User: How does this 63-residue minibinder sit on its target, an ADP-ribosylglycohydrolase family protein from Cyanophyceae?

Target: MRILPLVYNYKNVEFPELIQQVHDCSCITHGHLRSQMACGIYISIAICLLQGLEVKKAYLQGIENIQQIYSQEKYAGEISRFRKVLGGEIETLPVTRIHAGGYVLDTLEASLWCLLTTNSFAEAVLKAVNLGEDTDTTGAVTGGLAGIYYGIENLPKEWIEVIARKDDIVNLANRLQTAIW

Starting design: SAIYAILSGIAAALLKDNQGNPEHVELIASFMEELDENADNDDEETEEALTDKLAEIMDIVSS

Predicted structure:
């Protein structure tokens, strides 16, 4: 989540420099190359969503763009771990292959899967929070991508009003984790 | 808890709409950092405080 605001610099800096800023920001909280690469993939896709590409096209273009950087020898030891994402067909996987256990790669996979297999912000968030295990992290990451993609106009008005009126947000959250939309 | 998903989505959508205002961007980005720092905290008081802060941010950026 803390890296997502960096996406809005894409017009001001070259793509490799932006990805380096993402890696530096991730390194403050997660020092491993694998975590940095997951953040880079996430941001590359988020840039394409922000540019207005349809969600599947944004996914495909984002993974294509980032591979220009991650094909370098520095990343060769880790790149194969990302094959579910980088294969360009993550949305075709059954839910039994999708995990929300808090591992950074699982979170990346689950967030993309939820976004790509749904047709609204509410559906994406509902799917993410009902994967089980570490739903707070997966939900937040999915919410960030979906918020960029759908925009404020396409978020559920009830959810906006609950926040704006300081109504019972805990009740809303509980209904989402137990309901089928 | 679905609260962090809701807050994150609204914050990201606000950031999209406010990218032309550096003060608004900083305010929203700082909030998103706070969400990340508390993402595994299921304390109801913390969740309510974050919700109240987002509501305040929404008032500020829409004025």
């Amino acid at each position: 989540m803390r890296i997502l605001p960096l996406v809005y610099n894409y017009k001001n800096v070259e793509f490799p420099e932006l990805i380096q800023q993402v890696h530096d920001c991730s390194c403050i909280t997660h020092g491993h190359l694998r975590s940095q690469m997951a953040c880079g993939i996430y941001i590359s896709i988020a840039i394409c969503l922000l540019q207005g590409l349809e969600v599947k096209k944004a996914y495909l273009q984002g993974i294509e763009n980032i591979q220009q950087i991650y094909s370098q020898e520095k990343y060769a030891g880790e790149i194969s771990r990302f094959r579910k994402v980088l294969g360009g067909e993550i949305e075709t996987l059954p839910v039994t292959r999708i995990h929300a256990g808090g591992y950074v790669l699982d979170t990346l996979e689950a967030s993309l899967w939820c976004l790509l297999t749904t047709n609204s912000f509410a559906e994406a968030v509902l799917k993410a929070v009902n994967l089980g295990e570490d739903t707070d992290t997966t939900g937040a990451v999915t919410g960030g991508l979906a918020g960029i993609y759908y925009g404020i106009e396409n978020l559920p008005k009830e959810w906006i009003e609950v926040i704006a009126r300081k109504d019972d947000i805990v009740n809303l959250a509980n209904r989402l984790q137990t309901a089928i939309w | 808890s679905a609260i962090y998903a809701i807050l994150s989505g609204i914050a990201a959508a606000l950031l999209k709409d406010n990218q032309g205002n550096p003060e608004h961007v900083e305010l929203i980005a700082s909030f998103m950092e706070e969400l990340d720092e508390n993402a595994d905290n299921d304390d109801e008081e913390t969740e309510e405080a974050l919700t109240d802060k987002l509501a305040e941010i929404m008032d500020i950026v829409s004025s």

Model: The binder's first helix lies along the target's helices, with A5 and A12 facing a glycine-rich stretch and K16 reaching target I148. Its second helix meets the target's N-terminus, and its third covers target I163 and I169. All structures and binding effects here are computed, with no experimental measurements behind them.

User: What does A2P/Y4F/E44P do?

Model: Binder A2 rests against target A173, L176 and Q177, Y4 grazes D136 and A140, and E44 meets V170. Predicted affinity is essentially unchanged, so the starting design remains the current lead. P2 adds target V129 and F4 settles against D136, while P44 loses V170, perhaps offsetting those gains.

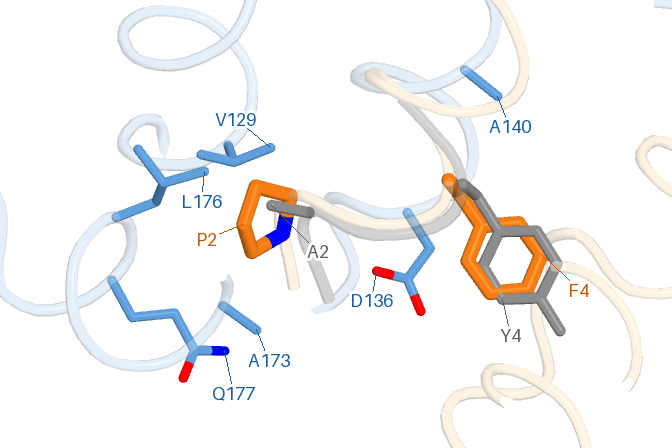
A2P and Y4F near target V129, D136 and L176, with old side chains gray, new ones orange and target residues blue. Here and below, any dashes link polar atoms that lie close in one sampled model; a bond that most other predictions lack is treated as absent in the text.

User: And A2S/D17E?

Model: This changes the same alanine, plus D17, which touches target I152. The design is predicted to bind about as well. S2 trades target A173 and Q177 for V129, and E17 only brushes I152, suggesting some tolerance at both ends of the first helix.

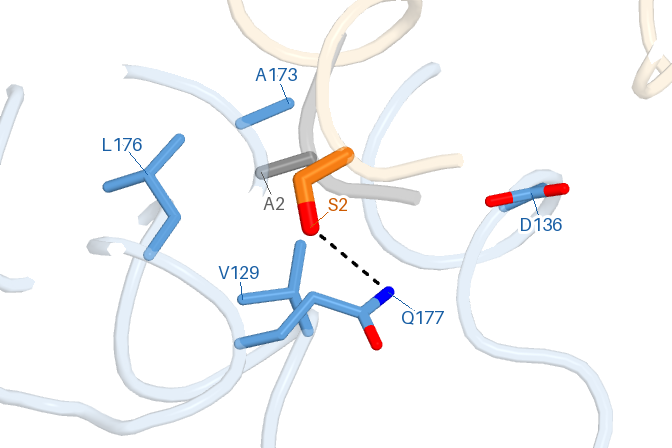
A2S beside target V129, A173, L176 and Q177.

User: How about Y4R/G9A/E37N?

Model: Y4 lies near target D136, G9 skims F121 and G143, and E37 forms a salt bridge with R2. Predicted affinity decreases. R4 contacts target D136, A9 presses against F121 and G143, and N37 hydrogen-bonds to R2. Crowding by the added methyl or loss of the charge pair could be responsible, but no mutation is isolated.

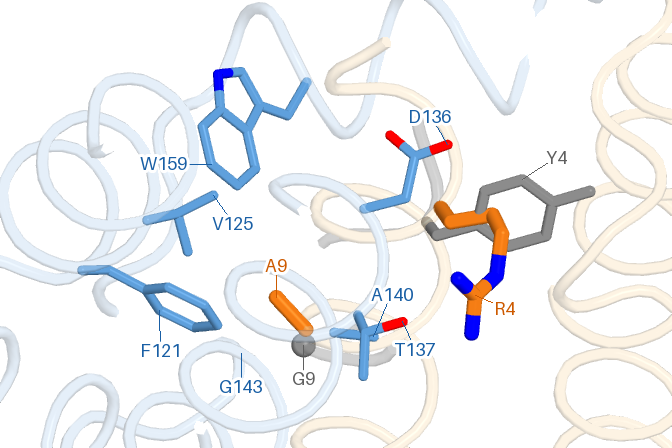
G9A and Y4R with target F121, D136 and G143.

User: What happens with A2P/A39I?

Model: A2 sits by target L176, and A39, in a binder loop, hardly reaches D136. Predicted affinity rises, making this the current lead. P2 again adds target V129, while I39 lies against D136 and T137. Since the earlier proline combination was neutral, isoleucine filling spare room is the likelier explanation, though neither mutation appears alone.

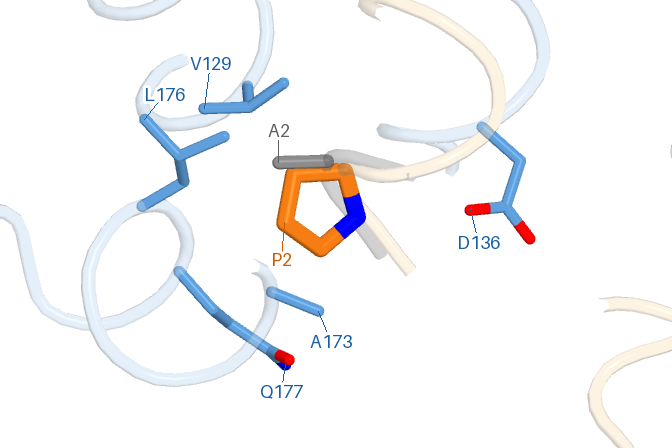
A2P among target V129, A173, L176 and Q177.

User: What does A5Y/D36Y do on that background?

Model: A5 nestles against target V125 and G139, while D36 touches M1 and pairs with R2. The result is predicted to bind more weakly. Y5 reaches further, hydrogen-bonding to target T135, and Y36 loses the salt bridge. Binder P2 and Y4 also shed contacts, so the ring at position 5 may displace the helix.

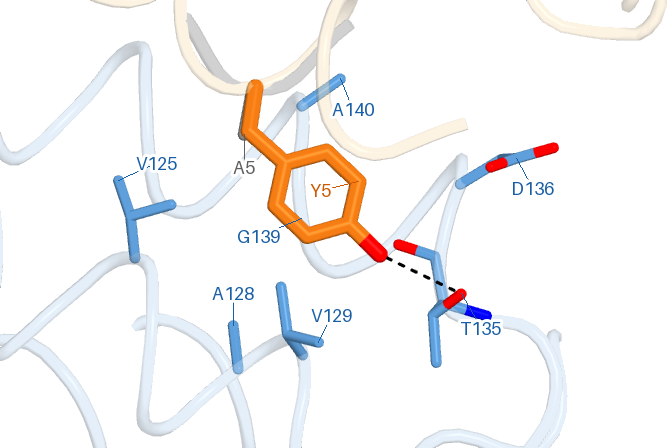
A5Y with target V125, T135 and G139.

User: And L7N/K16L?

Model: L7 touches target I163. K16 lies along target L50 and I148 and hydrogen-bonds to the I148 backbone. Predicted affinity falls sharply. N7 scarcely reaches I163, and L16 rests on target Y8, abandoning L50 and I148. Leucine's side chain cannot donate a hydrogen bond, and asparagine is a poor partner for a hydrophobic patch, so both may contribute.

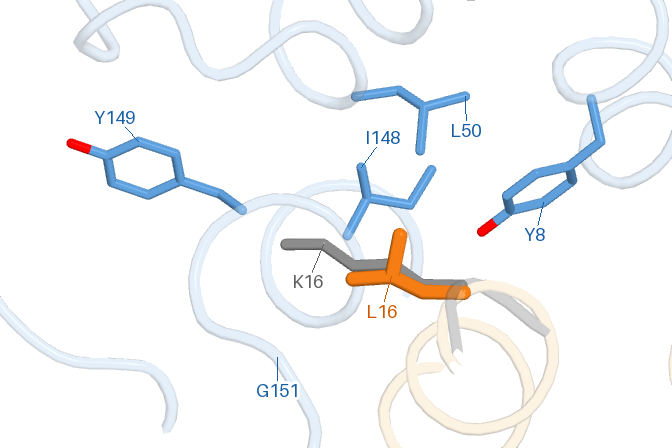
K16L near target Y8, L50 and I148.

User: What about S8M/K16R/D36A?

Model: S8 hydrogen-bonds to the target backbone at A140 and G144, K16 does so at I148, and D36 pairs with R2. Predicted affinity holds steady, and the current lead stays. M8 and A36 give up those polar interactions, but R16 bonds to the backbone of target I148 and Y149. Arginine, another long donor, seems able to stand in for lysine.

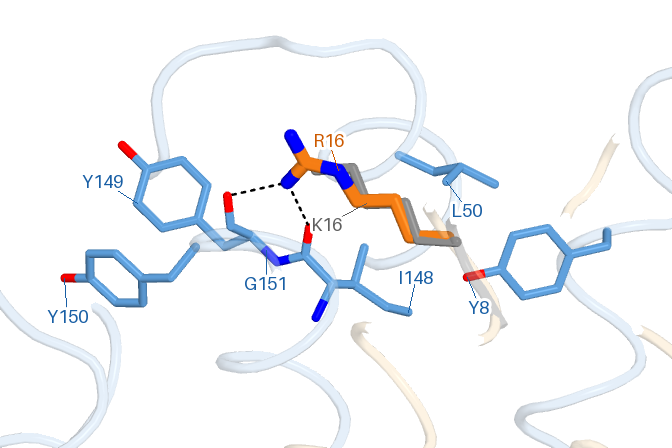
K16R alongside target L50, I148 and Y149.

User: How does Y4F/S8M/D36S fare?

Model: Y4 leans on target D136, S8 has its backbone bonds, and D36 its salt bridge. There is little change in predicted binding. F4 keeps D136, M8 touches target M1 and A140, and S36 touches M1. Again, the serine's bonds and this salt bridge look replaceable.

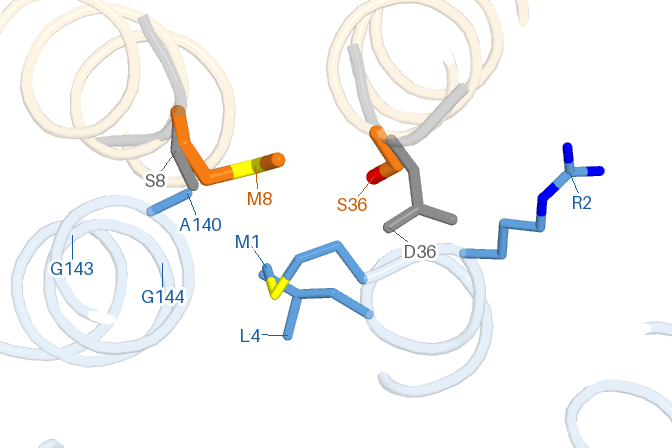
S8M and D36S near target M1, R2 and A140.

User: And Y4F/E48R/E56D?

Model: Y4 contacts target D136, whereas E48 and E56, in the third helix, have no lasting target partners. This design is predicted to bind more tightly and becomes the current lead. R48 hydrogen-bonds to the target's D167 backbone and lies against I169, D56 forms a salt bridge with K166, and F4 retains D136. Earlier combinations containing Y4F were neutral, which points toward the third-helix pair without separating their effects.

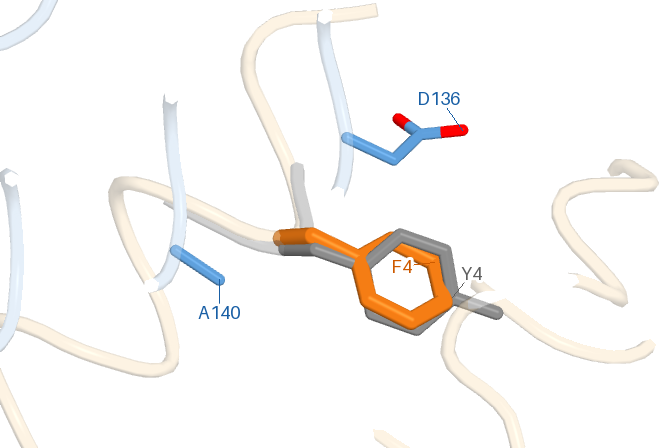
Y4F beside target D136 and A140.

User: What does A5M/A12N do?

Model: A5 faces target V125 and G139, and A12 faces G144 and G147. The pair is expected to hurt binding. M5 adds target A128 and N12 reaches L4 and I148, but binder L15 and A29 lose target P5. Glycines let helices approach closely, so larger side chains here may act as wedges.

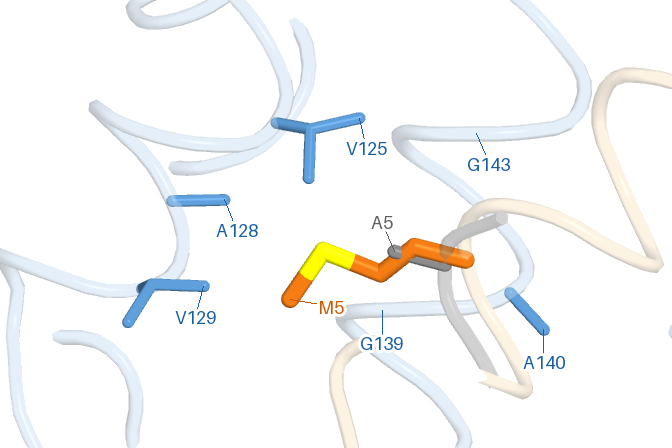
A5M with target V125, A128 and G139.

User: How about S8N/A12V/I39L?

Model: S8 bonds to target A140 and G144, A12 sits over the glycines, and I39 meets D136 and T137. Predicted affinity falls. N8 keeps only the A140 bond, V12 trades target G147 for L4 and I148, and L39 loses D136. Crowding at position 12 is again plausible, as is a poorer loop fit.

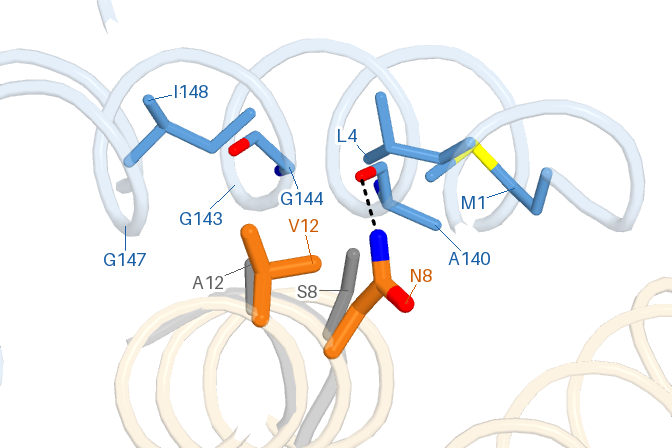
A12V and S8N near target L4, A140, G144 and I148.

User: And I39F/T51R?

Model: I39 rests against target D136 and T137, and T51 spans I163 and I169. This variant is predicted to bind worse. F39 moves to target M1 and A140, R51 keeps only I163, and binder P2 and I3 lose target A173. Either bulky replacement might shift how the binder sits.

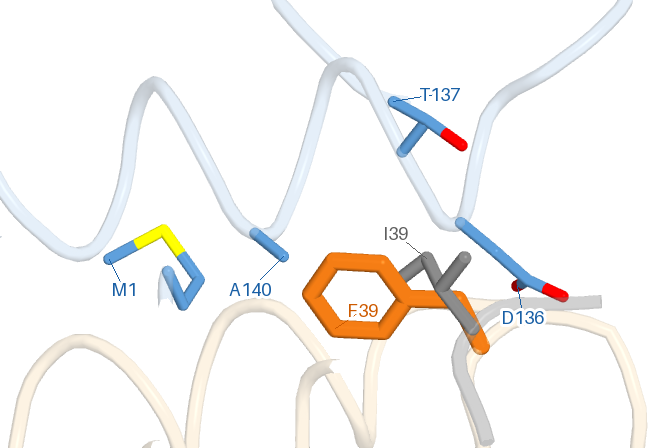
I39F among target M1, D136, T137 and A140.

User: What comes of D17A/E47K?

Model: D17 brushes target I152, and E47 lies near the similarly charged D136. Predicted affinity stays level. A17 still brushes I152, while K47 grazes target I169. Removing the apparent repulsion brings no evident benefit, perhaps because it is weak to begin with.

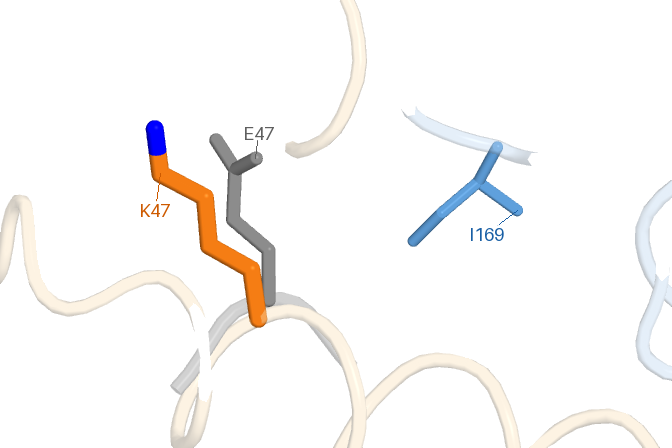
E47K near target I169.

User: What about K16Y/D42R?

Model: K16 touches target Y8, L50 and I148, bonding to the I148 backbone, and loop residue D42 abuts the acidic D136. Predicted affinity decreases. R42 makes salt bridges with target D134 and D136, yet Y16 loses I148 and its hydrogen bond. That echoes the K16L trial and suggests the loss outweighs the new charge pairs.

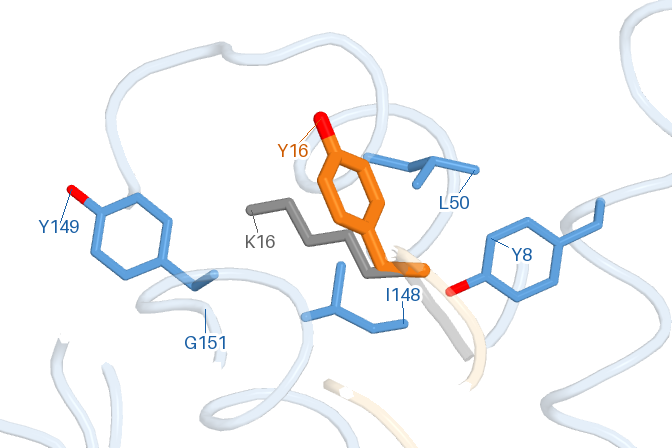
K16Y with target Y8, L50 and I148.

User: And S8H/D52W?

Model: S8 bonds to the target's A140 and G144, and D52 touches K166. Together these mutations are expected to hurt binding. H8 contacts A140 without the hydrogen bonds, W52 stays on K166, and binder L7 and I10 lose target I163. Methionine is tolerated without those bonds, so awkward fit of either rigid ring seems a likelier cause.

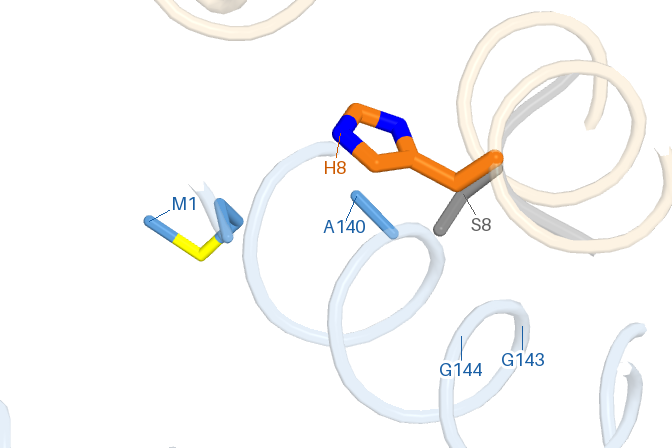
S8H beside target A140, G143 and G144.

User: What does E33D/D42N change?

Model: E33 pairs with target R2, and D42 sits against D136. The design is predicted to bind much as before. D33 preserves the salt bridge, and N42 replaces a like-charge contact with a hydrogen bond. The contacts do not explain why this yields no gain.

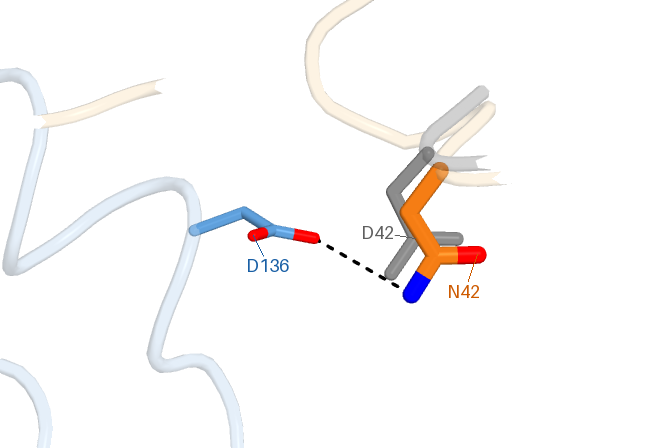
D42N next to target D136.

User: How does D17I/A55F/M58W fare?

Model: D17 skims target I152, A55 meets A164 and K166, and M58 touches A164. Predicted affinity is about the same. I17 contacts target I152, F55 covers I160, I163 and A164, and W58 reaches I152 and I160. Binder L7 and I10 lose contacts on that patch, so the rings may simply replace existing packing.

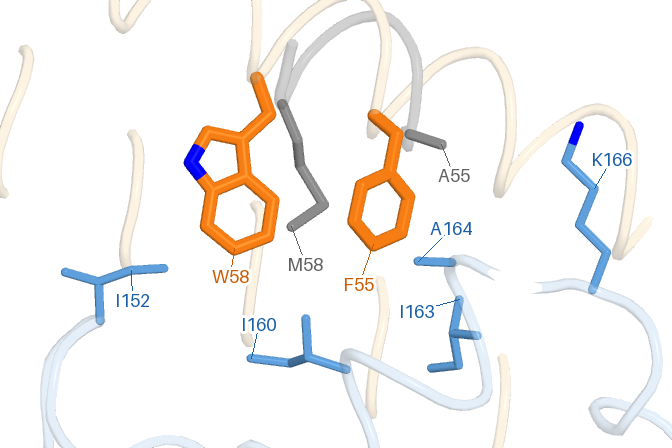
A55F and M58W with target I152, I160, I163 and A164.

User: Which design comes out best overall?

Model: The one carrying A2P/Y4F/A39I/E48R/E56D, which has a confidently modelled interface and is predicted to bind far more tightly than the start.

Final design: SPIFAILSGIAAALLKDNQGNPEHVELIASFMEELDENIDNDDEETERALTDKLADIMDIVSS

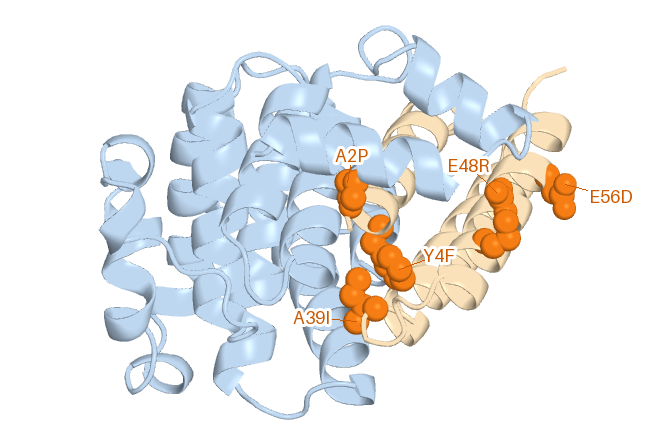
The final complex, with the target pale blue, the binder pale orange and side chains that differ from the start as orange spheres.

User: What does this target want from a binder?

Model: The predictions favor a closely seated first helix, with small residues at binder positions 5, 9 and 12, hydrophobic L7 and I10 against target I163, and lysine or arginine at 16 to bond to the target's I148 backbone. Serine or methionine suits position 8. They also favor isoleucine at 39 against target D136 and T137, and R48 with D56 reaching target D167 and K166.

Because mutations come in groups, these preferences are inferences. The predictions argue against adding bulk opposite the target's glycines, removing the long basic side chain at 16, or reshaping I39. Extra contacts and salt bridges appear to offer little when they come at the cost of the first helix's fit.